How does a small helical protein grip a surface where acidic, basic and amide side chains lie mixed with a few greasy ones? Burying a polar group costs it its water, so a binder must supply replacement partners while covering the hydrophobic patches. That is the problem posed by this site, built of strands and loops, on a META domain-containing protein from Dokdonia sp. Hel1_53. All structures and binding effects described here come from computer prediction, not laboratory measurement.

The target sequence is: MGPRFAGYFTITQLGDKTLMTNRPTFNIDNQLRRIQGFAGCNTYNAAFTEGGGKLEIVAPLATKKACADGMDIEQKFTEALPKVNAFTIEKNILILFDKERNVLLKAKPTDI

The starting binder, which meets it with two helices, is: DERERRRRALRALYRILTVMKERLYAELDRAAARGDQDAMERVSRALDSAQRLHYRVERELEQ

In silico complex, binder last:
């Protein structure tokens, strides 16, 4: 039995790209099975299901403003969400995987 | 005992925050369904504040 999908994380890697700005976040409410955060420009919210390391992100919602920066990051982040199939949290690093176990993103704890 | 009273108060606050977040998620979903961007943004900010406080309360209870 691994750790639950829970905590506060900031993405440091999206696909093969290291992010230094406009970094998306995961504020994970495991009790209520909801995620919210910053997607690069807009805020987003989603539901999720998880069990045994499997994870499905469901019905994401986002605000629809335009930003001078971060729209490309937001697009890539948003495109990754439906591909999520599994997660790990080891040594406080969150990693999300697709159904073929490719790494979709990595995130470190958010200072809050 | 002061320690026990403080922990009871923290547990009560934790429960209140859970109910508040449930209501805020429901409000967020309703705002999204009607396309109300201003409401979605307001509720998202409130959720962020509630989650931060909820997290701090949880950590205090773990000590």
């Amino acid at each position: 039995m691994g750790p639950r999908f829970a905590g506060y994380f900031t993405i440091t890697q999206l696909g093969d790209k290291t992010l230094m700005t406009n970094r998306p976040t995961f504020n994970i409410d495991n009790q209520l099975r909801r995620i919210q955060g910053f997607a690069g420009c807009n805020t987003y919210n989603a539901a999720f299901t998880e069990g045994g390391g499997k994870l499905e992100i469901v019905a994401p919602l986002a605000t629809k403003k335009a930003c001078a920066d971060g729209m490309d990051i937001e697009q890539k982040f948003t495109e990754a969400l439906p591909k999520v199939n599994a997660f790990t949290i080891e040594k406080n690093i969150l990693i999300l995987f697709d159904k073929e176990r490719n790494v979709l993103l990595k995130a470190k704890p958010t200072d809050i | 005992d002061e320690r026990e009273r403080r922990r009871r108060a923290l547990r009560a606050l934790y429960r209140i925050l859970t109910v508040m977040k449930e209501r805020l998620y429901a409000e967020l979903d309703r705002a999204a369904a009607r396309g109300d961007q201003d409401a979605m943004e307001r509720v998202s900010r409130a959720l962020d504040s509630a989650q931060r406080l909820h997290y701090r309360v949880e950590r205090e209870l773990e000590q």

Every substitution is in the binder. Each variant is made from, and compared with, the working design, meaning the best one so far.

Might a variant with lysine in place of Thr18 and leucine in place of Asp48 be expected to bind more poorly? Yes, poorer binding is expected. On the first helix, Thr18 hydrogen-bonds to the target's loop residue Gln31, whereas lysine only grazes the target's Leu32. Position 48, on the second helix, stays at the fringe of the interface. The lost hydrogen bond may matter, though neither substitution is tested alone.

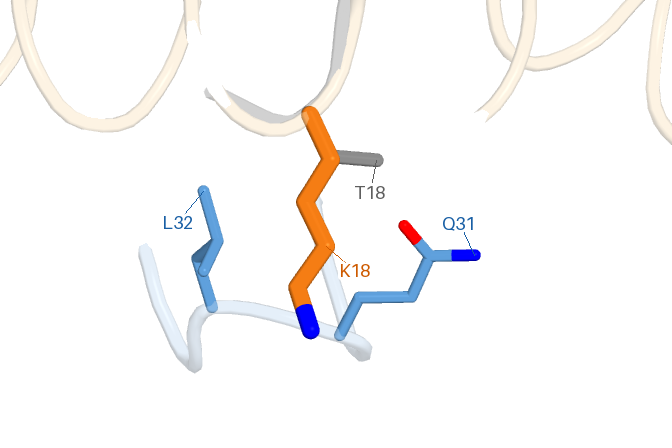
Lysine (orange) in place of Thr18 (gray), with the target's Gln31 and Leu32 (blue). Only one of the repeated predictions is pictured each time, with dashes for its possible hydrogen bonds; the text counts only contacts that most of the models share.

Would leucine in place of Asp48, with serine in place of Gln51, help or hurt the predicted interaction? Neither, really. Leucine now rests against the target's Gln36. Serine keeps the contact with the target's Tyr8, including a hydrogen bond from the binder's backbone, which needs no particular side chain. Contacts with the target's Leu32 and Leu61 thin out elsewhere, and the starting binder remains the working design.

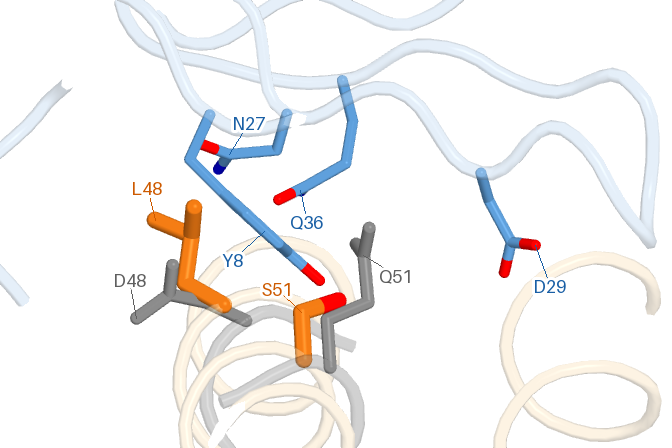
Serine in place of Gln51 and leucine in place of Asp48, with the target's Tyr8, Asn27, Asp29 and Gln36.

Does proline in place of Leu28, with alanine in place of Asp48, sacrifice predicted binding strength? Yes, a great deal. The binder can no longer be placed on the target with confidence. Leu28 lies against the target's strand residue Asn45, and proline, lacking a backbone amide hydrogen, probably disrupts the first helix there.

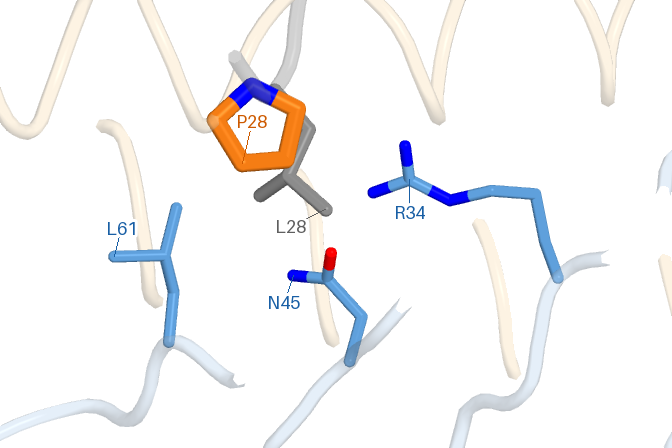
Proline in place of Leu28, with the target's Arg34, Asn45 and Leu61.

Might methionine in place of both Leu47 and Tyr55 be expected to weaken binding? No; binding should be similar. Met47 settles against the target's Gln36, which leucine hardly reaches. Met55 keeps the tyrosine's contacts with the target's Tyr8 and Ile112 and adds Thr110, suggesting that a flexible hydrophobic chain can stand in for the ring. Neither is carried forward.

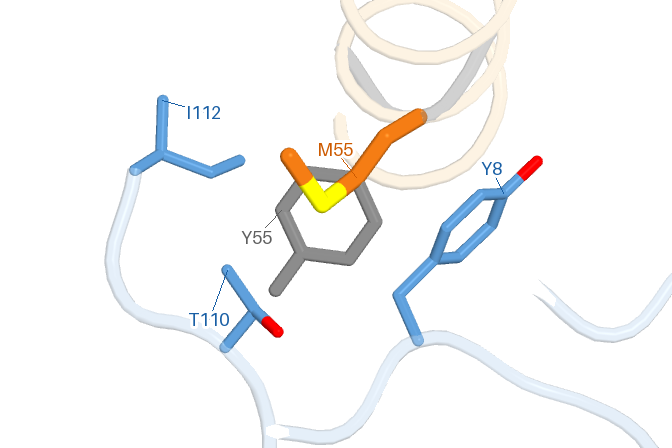
Methionine in place of Tyr55, with the old binder laid onto the new pose, near the target's Tyr8, Thr110 and Ile112.

Would histidine in place of Tyr14, with leucine in place of Glu22, help or hurt? Neither, by the prediction. The shorter histidine loses the hydrogen bond to the target's Gln31, while leucine lies against the target's Leu32 as glutamate does. Either both changes matter little or they offset each other, and the working design stands.

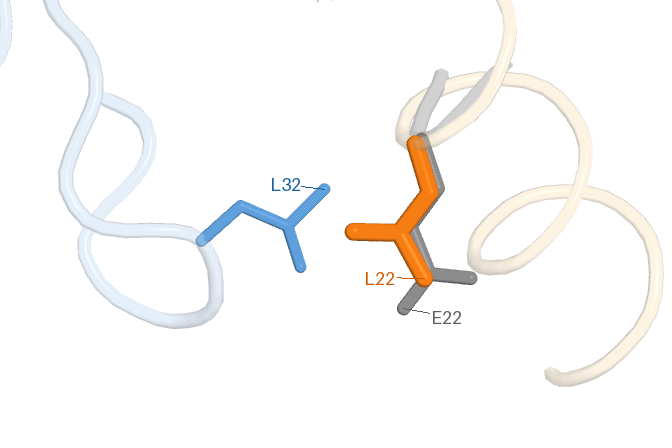
Leucine in place of Glu22, with the target's Leu32.

Does lysine in place of Gln51, with glutamine in place of Tyr55, sacrifice predicted strength? Yes, strength is sacrificed. Lysine adds a hydrogen bond to the backbone of the target's Asn27, but Gln55 touches the target's Tyr8 without reaching Ile112. The new polar contact may not repay the loss of hydrophobic cover.

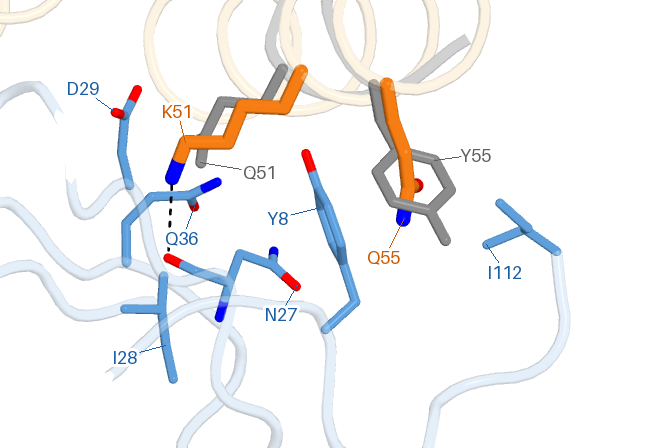
Lysine in place of Gln51 and glutamine in place of Tyr55, with the target's Tyr8, Asn27 and Ile112.

Might arginine in place of Lys21, with aspartate in place of Gln37, be expected to bind more poorly? No; it should bind better. Arginine keeps the salt bridge to the target's Asp29 and the contact with Leu32, and its broad guanidinium group also hydrogen-bonds to Gln31. On the second helix, Asp37 still touches the target's Thr63 and bonds to the backbone of Lys64, in a loop whose lysines may suit an acid. The credit cannot be divided, and both substitutions enter the working design.

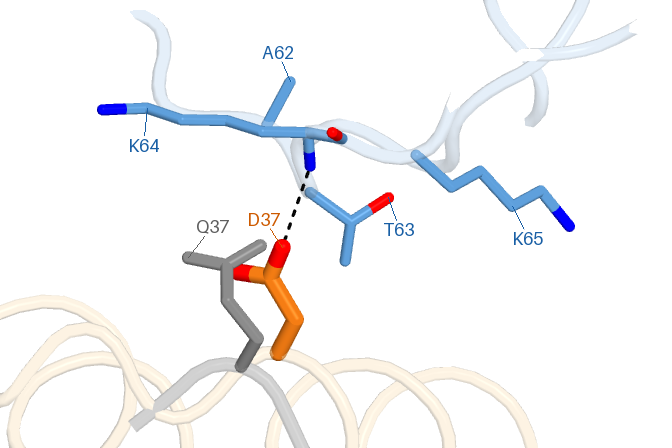
Aspartate in place of Gln37, with the target's Thr63, Lys64 and Lys65.

Would phenylalanine in place of Tyr25, with asparagine in place of Leu47, help or hurt the predicted interaction? Hurt, and badly. The ring still lies across the target's Asp29, Leu32 and Arg34, but without its hydroxyl it cannot hydrogen-bond to Asp29. Covering a carboxylate while removing one of its partners is a plausible cost. Asn47 touches the target's Gln36, but asparagine is a poor helix former and may share the blame.

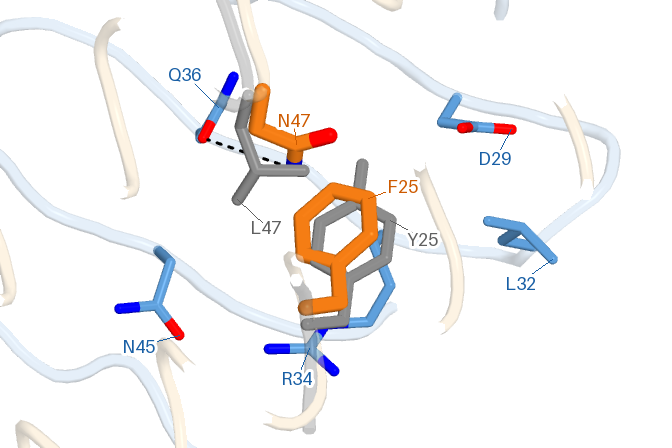
Phenylalanine in place of Tyr25 and asparagine in place of Leu47, with the target's Asp29, Leu32, Arg34 and Gln36.

Does leucine in place of Thr18, with lysine in place of Ala46, sacrifice predicted strength? No, strength is preserved. In this working design Thr18 simply leans on the target's Gln31, and leucine extends that contact to Leu32. Position 46 has no lasting contact with the target either way. Neither substitution is kept.

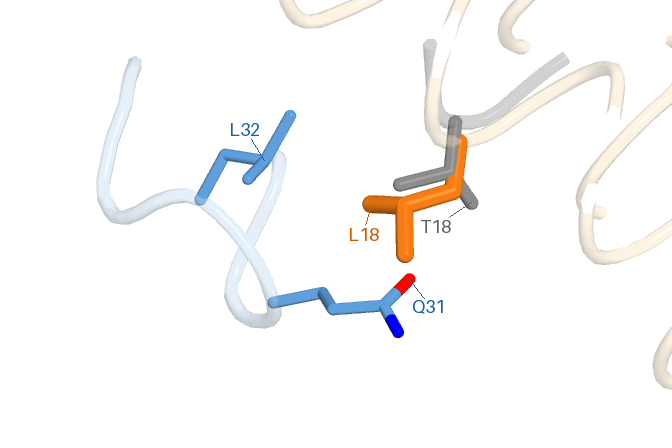
Leucine in place of Thr18, with the target's Gln31 and Leu32.

Might lysine in place of Thr18, with glutamate in place of the binder's Asp29, be expected to bind more poorly? No; it should bind better. Lysine now lies along the target's Gln31 and Leu32, and the longer glutamate keeps the salt bridge to the target's Arg34. The binder's Ala32 and Met40 also gain contact with the target's Leu61. Lys18 appeared earlier in a poorer variant, so its value may depend on its surroundings, or the gain may come from Glu29. Both join the working design.

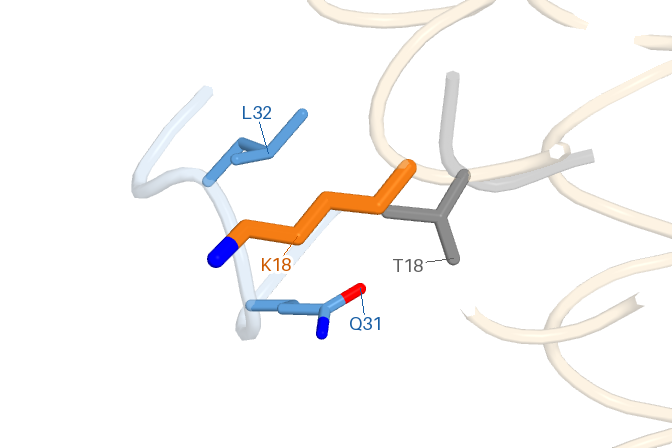
Lysine in place of Thr18, with the target's Gln31 and Leu32.

Would alanine in place of Glu22, with asparagine in place of Tyr55, help or hurt? Hurt, according to the prediction. Alanine scarcely reaches the target's Leu32. Tyr55 in this design rests on the target's Tyr8 and hydrogen-bonds to the backbone of Ile28, while asparagine offers only a hydrogen bond to Tyr8. The salt bridge from the binder's Glu58 to the target's Arg4 also disappears. Both side chains seem too short to cover their patches.

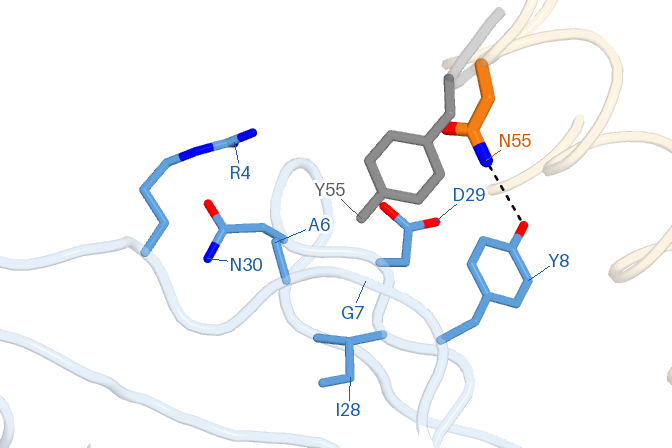
Asparagine in place of Tyr55, with the target's Arg4, Tyr8 and Ile28.

Does aspartate in place of Gln51, with lysine in place of Tyr55, sacrifice predicted strength? Yes, it does. Asp51 hydrogen-bonds to the target's Tyr8, but gives up glutamine's bond to the Ile28 backbone and brings a negative charge close to the target's Asp29, which probably repels it. Lys55 retains the tyrosine's contacts, though the binder's Tyr14 and His54 lose touch with the target's Gln31.

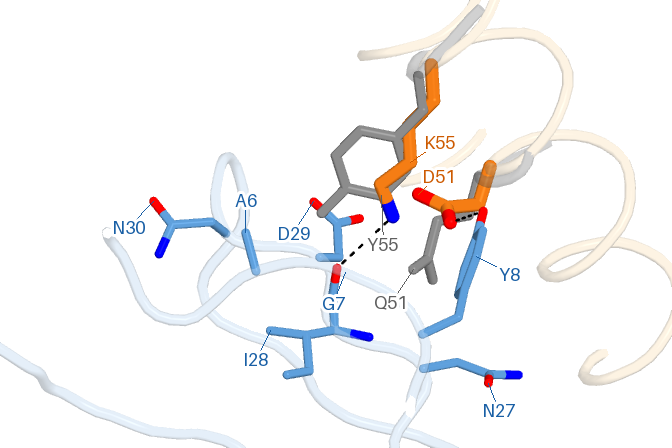
Aspartate in place of Gln51 and lysine in place of Tyr55, with the target's Tyr8, Ile28 and Asp29.

Might isoleucine in place of Arg21, with tyrosine in place of Ala32, be expected to bind more poorly? Yes, far poorer binding is expected, and no reliable binding arrangement emerges. Isoleucine cannot supply arginine's salt bridge to the target's Asp29 or its hydrogen bond to Gln31. Tyrosine may also crowd the target's Leu61, where alanine fits.

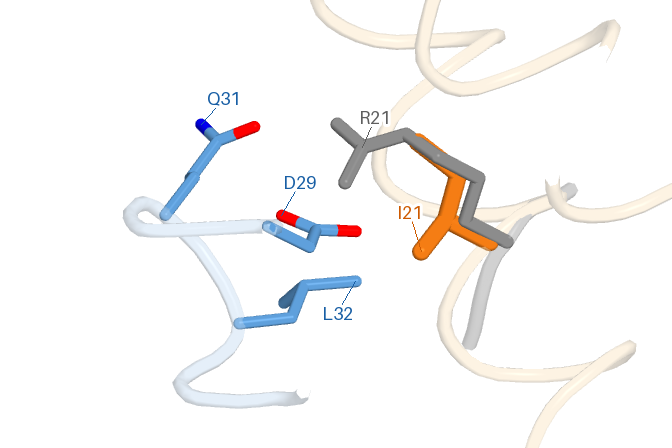
Isoleucine in place of Arg21, with the variant laid onto the earlier design's pose, near the target's Asp29, Gln31 and Leu32.

Would isoleucine in place of Leu47, with leucine in place of Asp48, help or hurt the predicted interaction? Neither, really. Isoleucine meets the target's Gln36 just as leucine does, and Leu48 makes closer contact with the target's Tyr8 and Asn27. Extra contact here again brings no clear benefit, so the working design is unchanged.

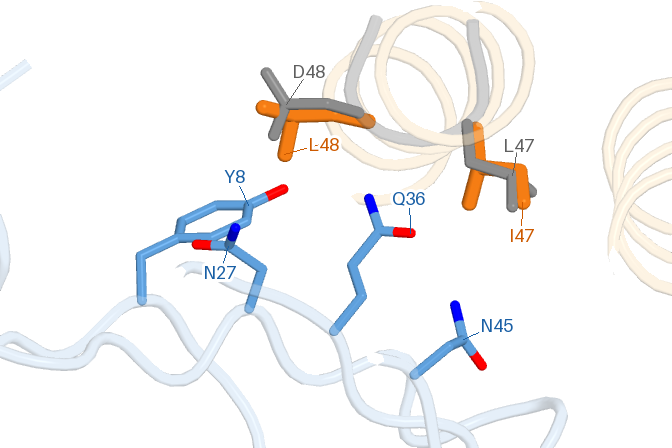
Leucine in place of Asp48 and isoleucine in place of Leu47, with the target's Tyr8, Asn27 and Gln36.

Does leucine in place of Ala32, with isoleucine in place of Gln51, sacrifice predicted strength? No, strength is preserved. The new leucine reaches the target's Ala62 as well as Leu61, although the binder's Met40 loses Leu61. Ile51 still touches the target's Tyr8 and Asp29 without the hydrogen bond to the Ile28 backbone, so that bond appears dispensable. The pair is not carried forward.

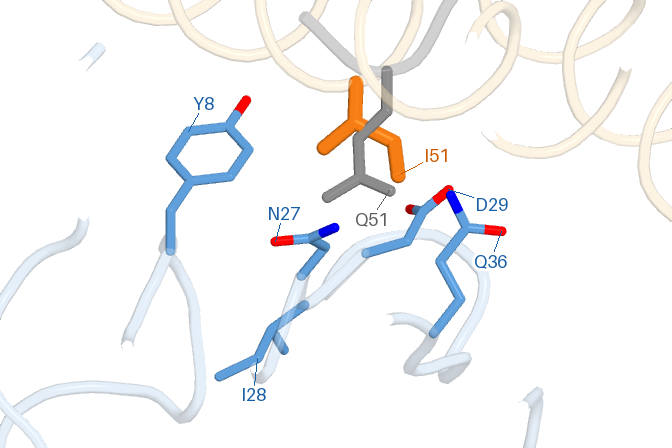
Isoleucine in place of Gln51, with the target's Tyr8, Ile28 and Asp29.

Might arginine in place of Lys18, with lysine in place of Tyr55, be expected to bind more poorly? Yes, much poorer binding is expected. Arginine keeps the contacts with the target's Gln31 and Leu32. Lys55 still touches the target's Tyr8, but both it and the binder's Gln51 lose their bonds to the Ile28 backbone. Suspicion falls on position 55, though the contacts do not fully explain so large a drop.

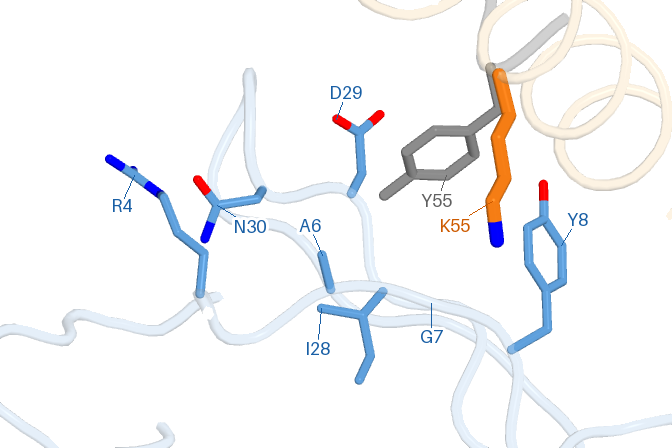
Lysine in place of Tyr55, with the target's Tyr8, Ile28 and Asp29.

Would histidine in place of Asp37, with glutamine in place of Asp48, help or hurt? Hurt, the prediction says. Histidine spreads over the target's Thr63, Lys64 and Lys65 but loses the hydrogen bond to the Lys64 backbone, and the binder's Ala32 and Met40 slip away from the target's Leu61. Gln48 remains peripheral. The backbone bond, or the negative charge removed, may be worth more than the wider contact.

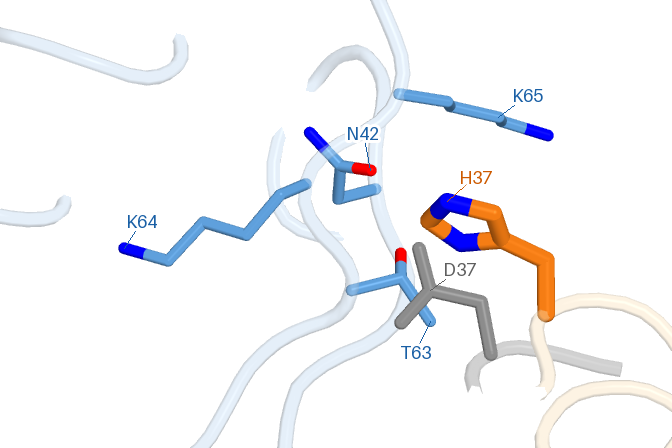
Histidine in place of Asp37, with the target's Thr63, Lys64 and Lys65.

The best design overall carries lysine in place of Thr18, arginine in place of Lys21, glutamate in place of Asp29 and aspartate in place of Gln37. It is predicted to bind far better than the starting binder, with a confidently modelled interface.

Its sequence is: DERERRRRALRALYRILKVMRERLYAELERAAARGDDDAMERVSRALDSAQRLHYRVERELEQ

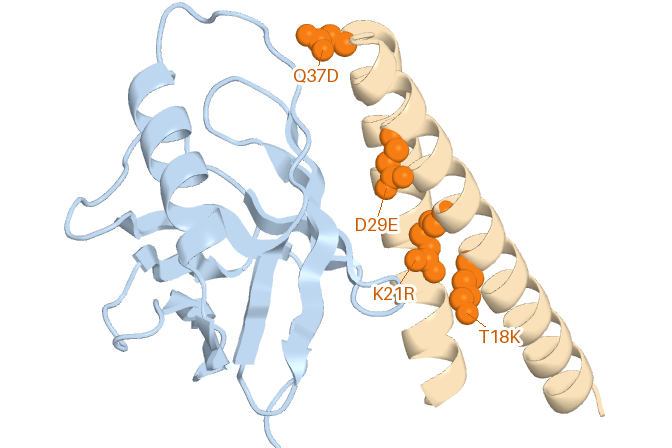
The whole final complex, with the target pale blue, the binder pale orange and the side chains that differ from the start as orange spheres.

What does this target want? Since substitutions came in pairs, each preference is an inference. On the binder's first helix, the predictions favor arginine at 21 and tyrosine at 25 as partners for the target's Asp29, and glutamate at 29 facing the target's Arg34. Side chains with long carbon stems at 18 and 22 suit the target's Leu32, while leucine at 28 and alanine or leucine at 32 meet the target's Asn45 and Leu61.

On the second helix, they favor aspartate at 37 for the target's Lys64 backbone, with Met40 against the same loop. Position 47 accepts several hydrophobic side chains, 48 seems permissive, and 51 tolerates small or large uncharged ones near the target's Tyr8. Position 55 appears to need tyrosine or a sizeable hydrophobe such as methionine, since every variant with an amide or lysine there is predicted to bind more poorly. The predictions argue against proline within the first helix, against charge at 51, and against stripping the target's Asp29 of its polar partners.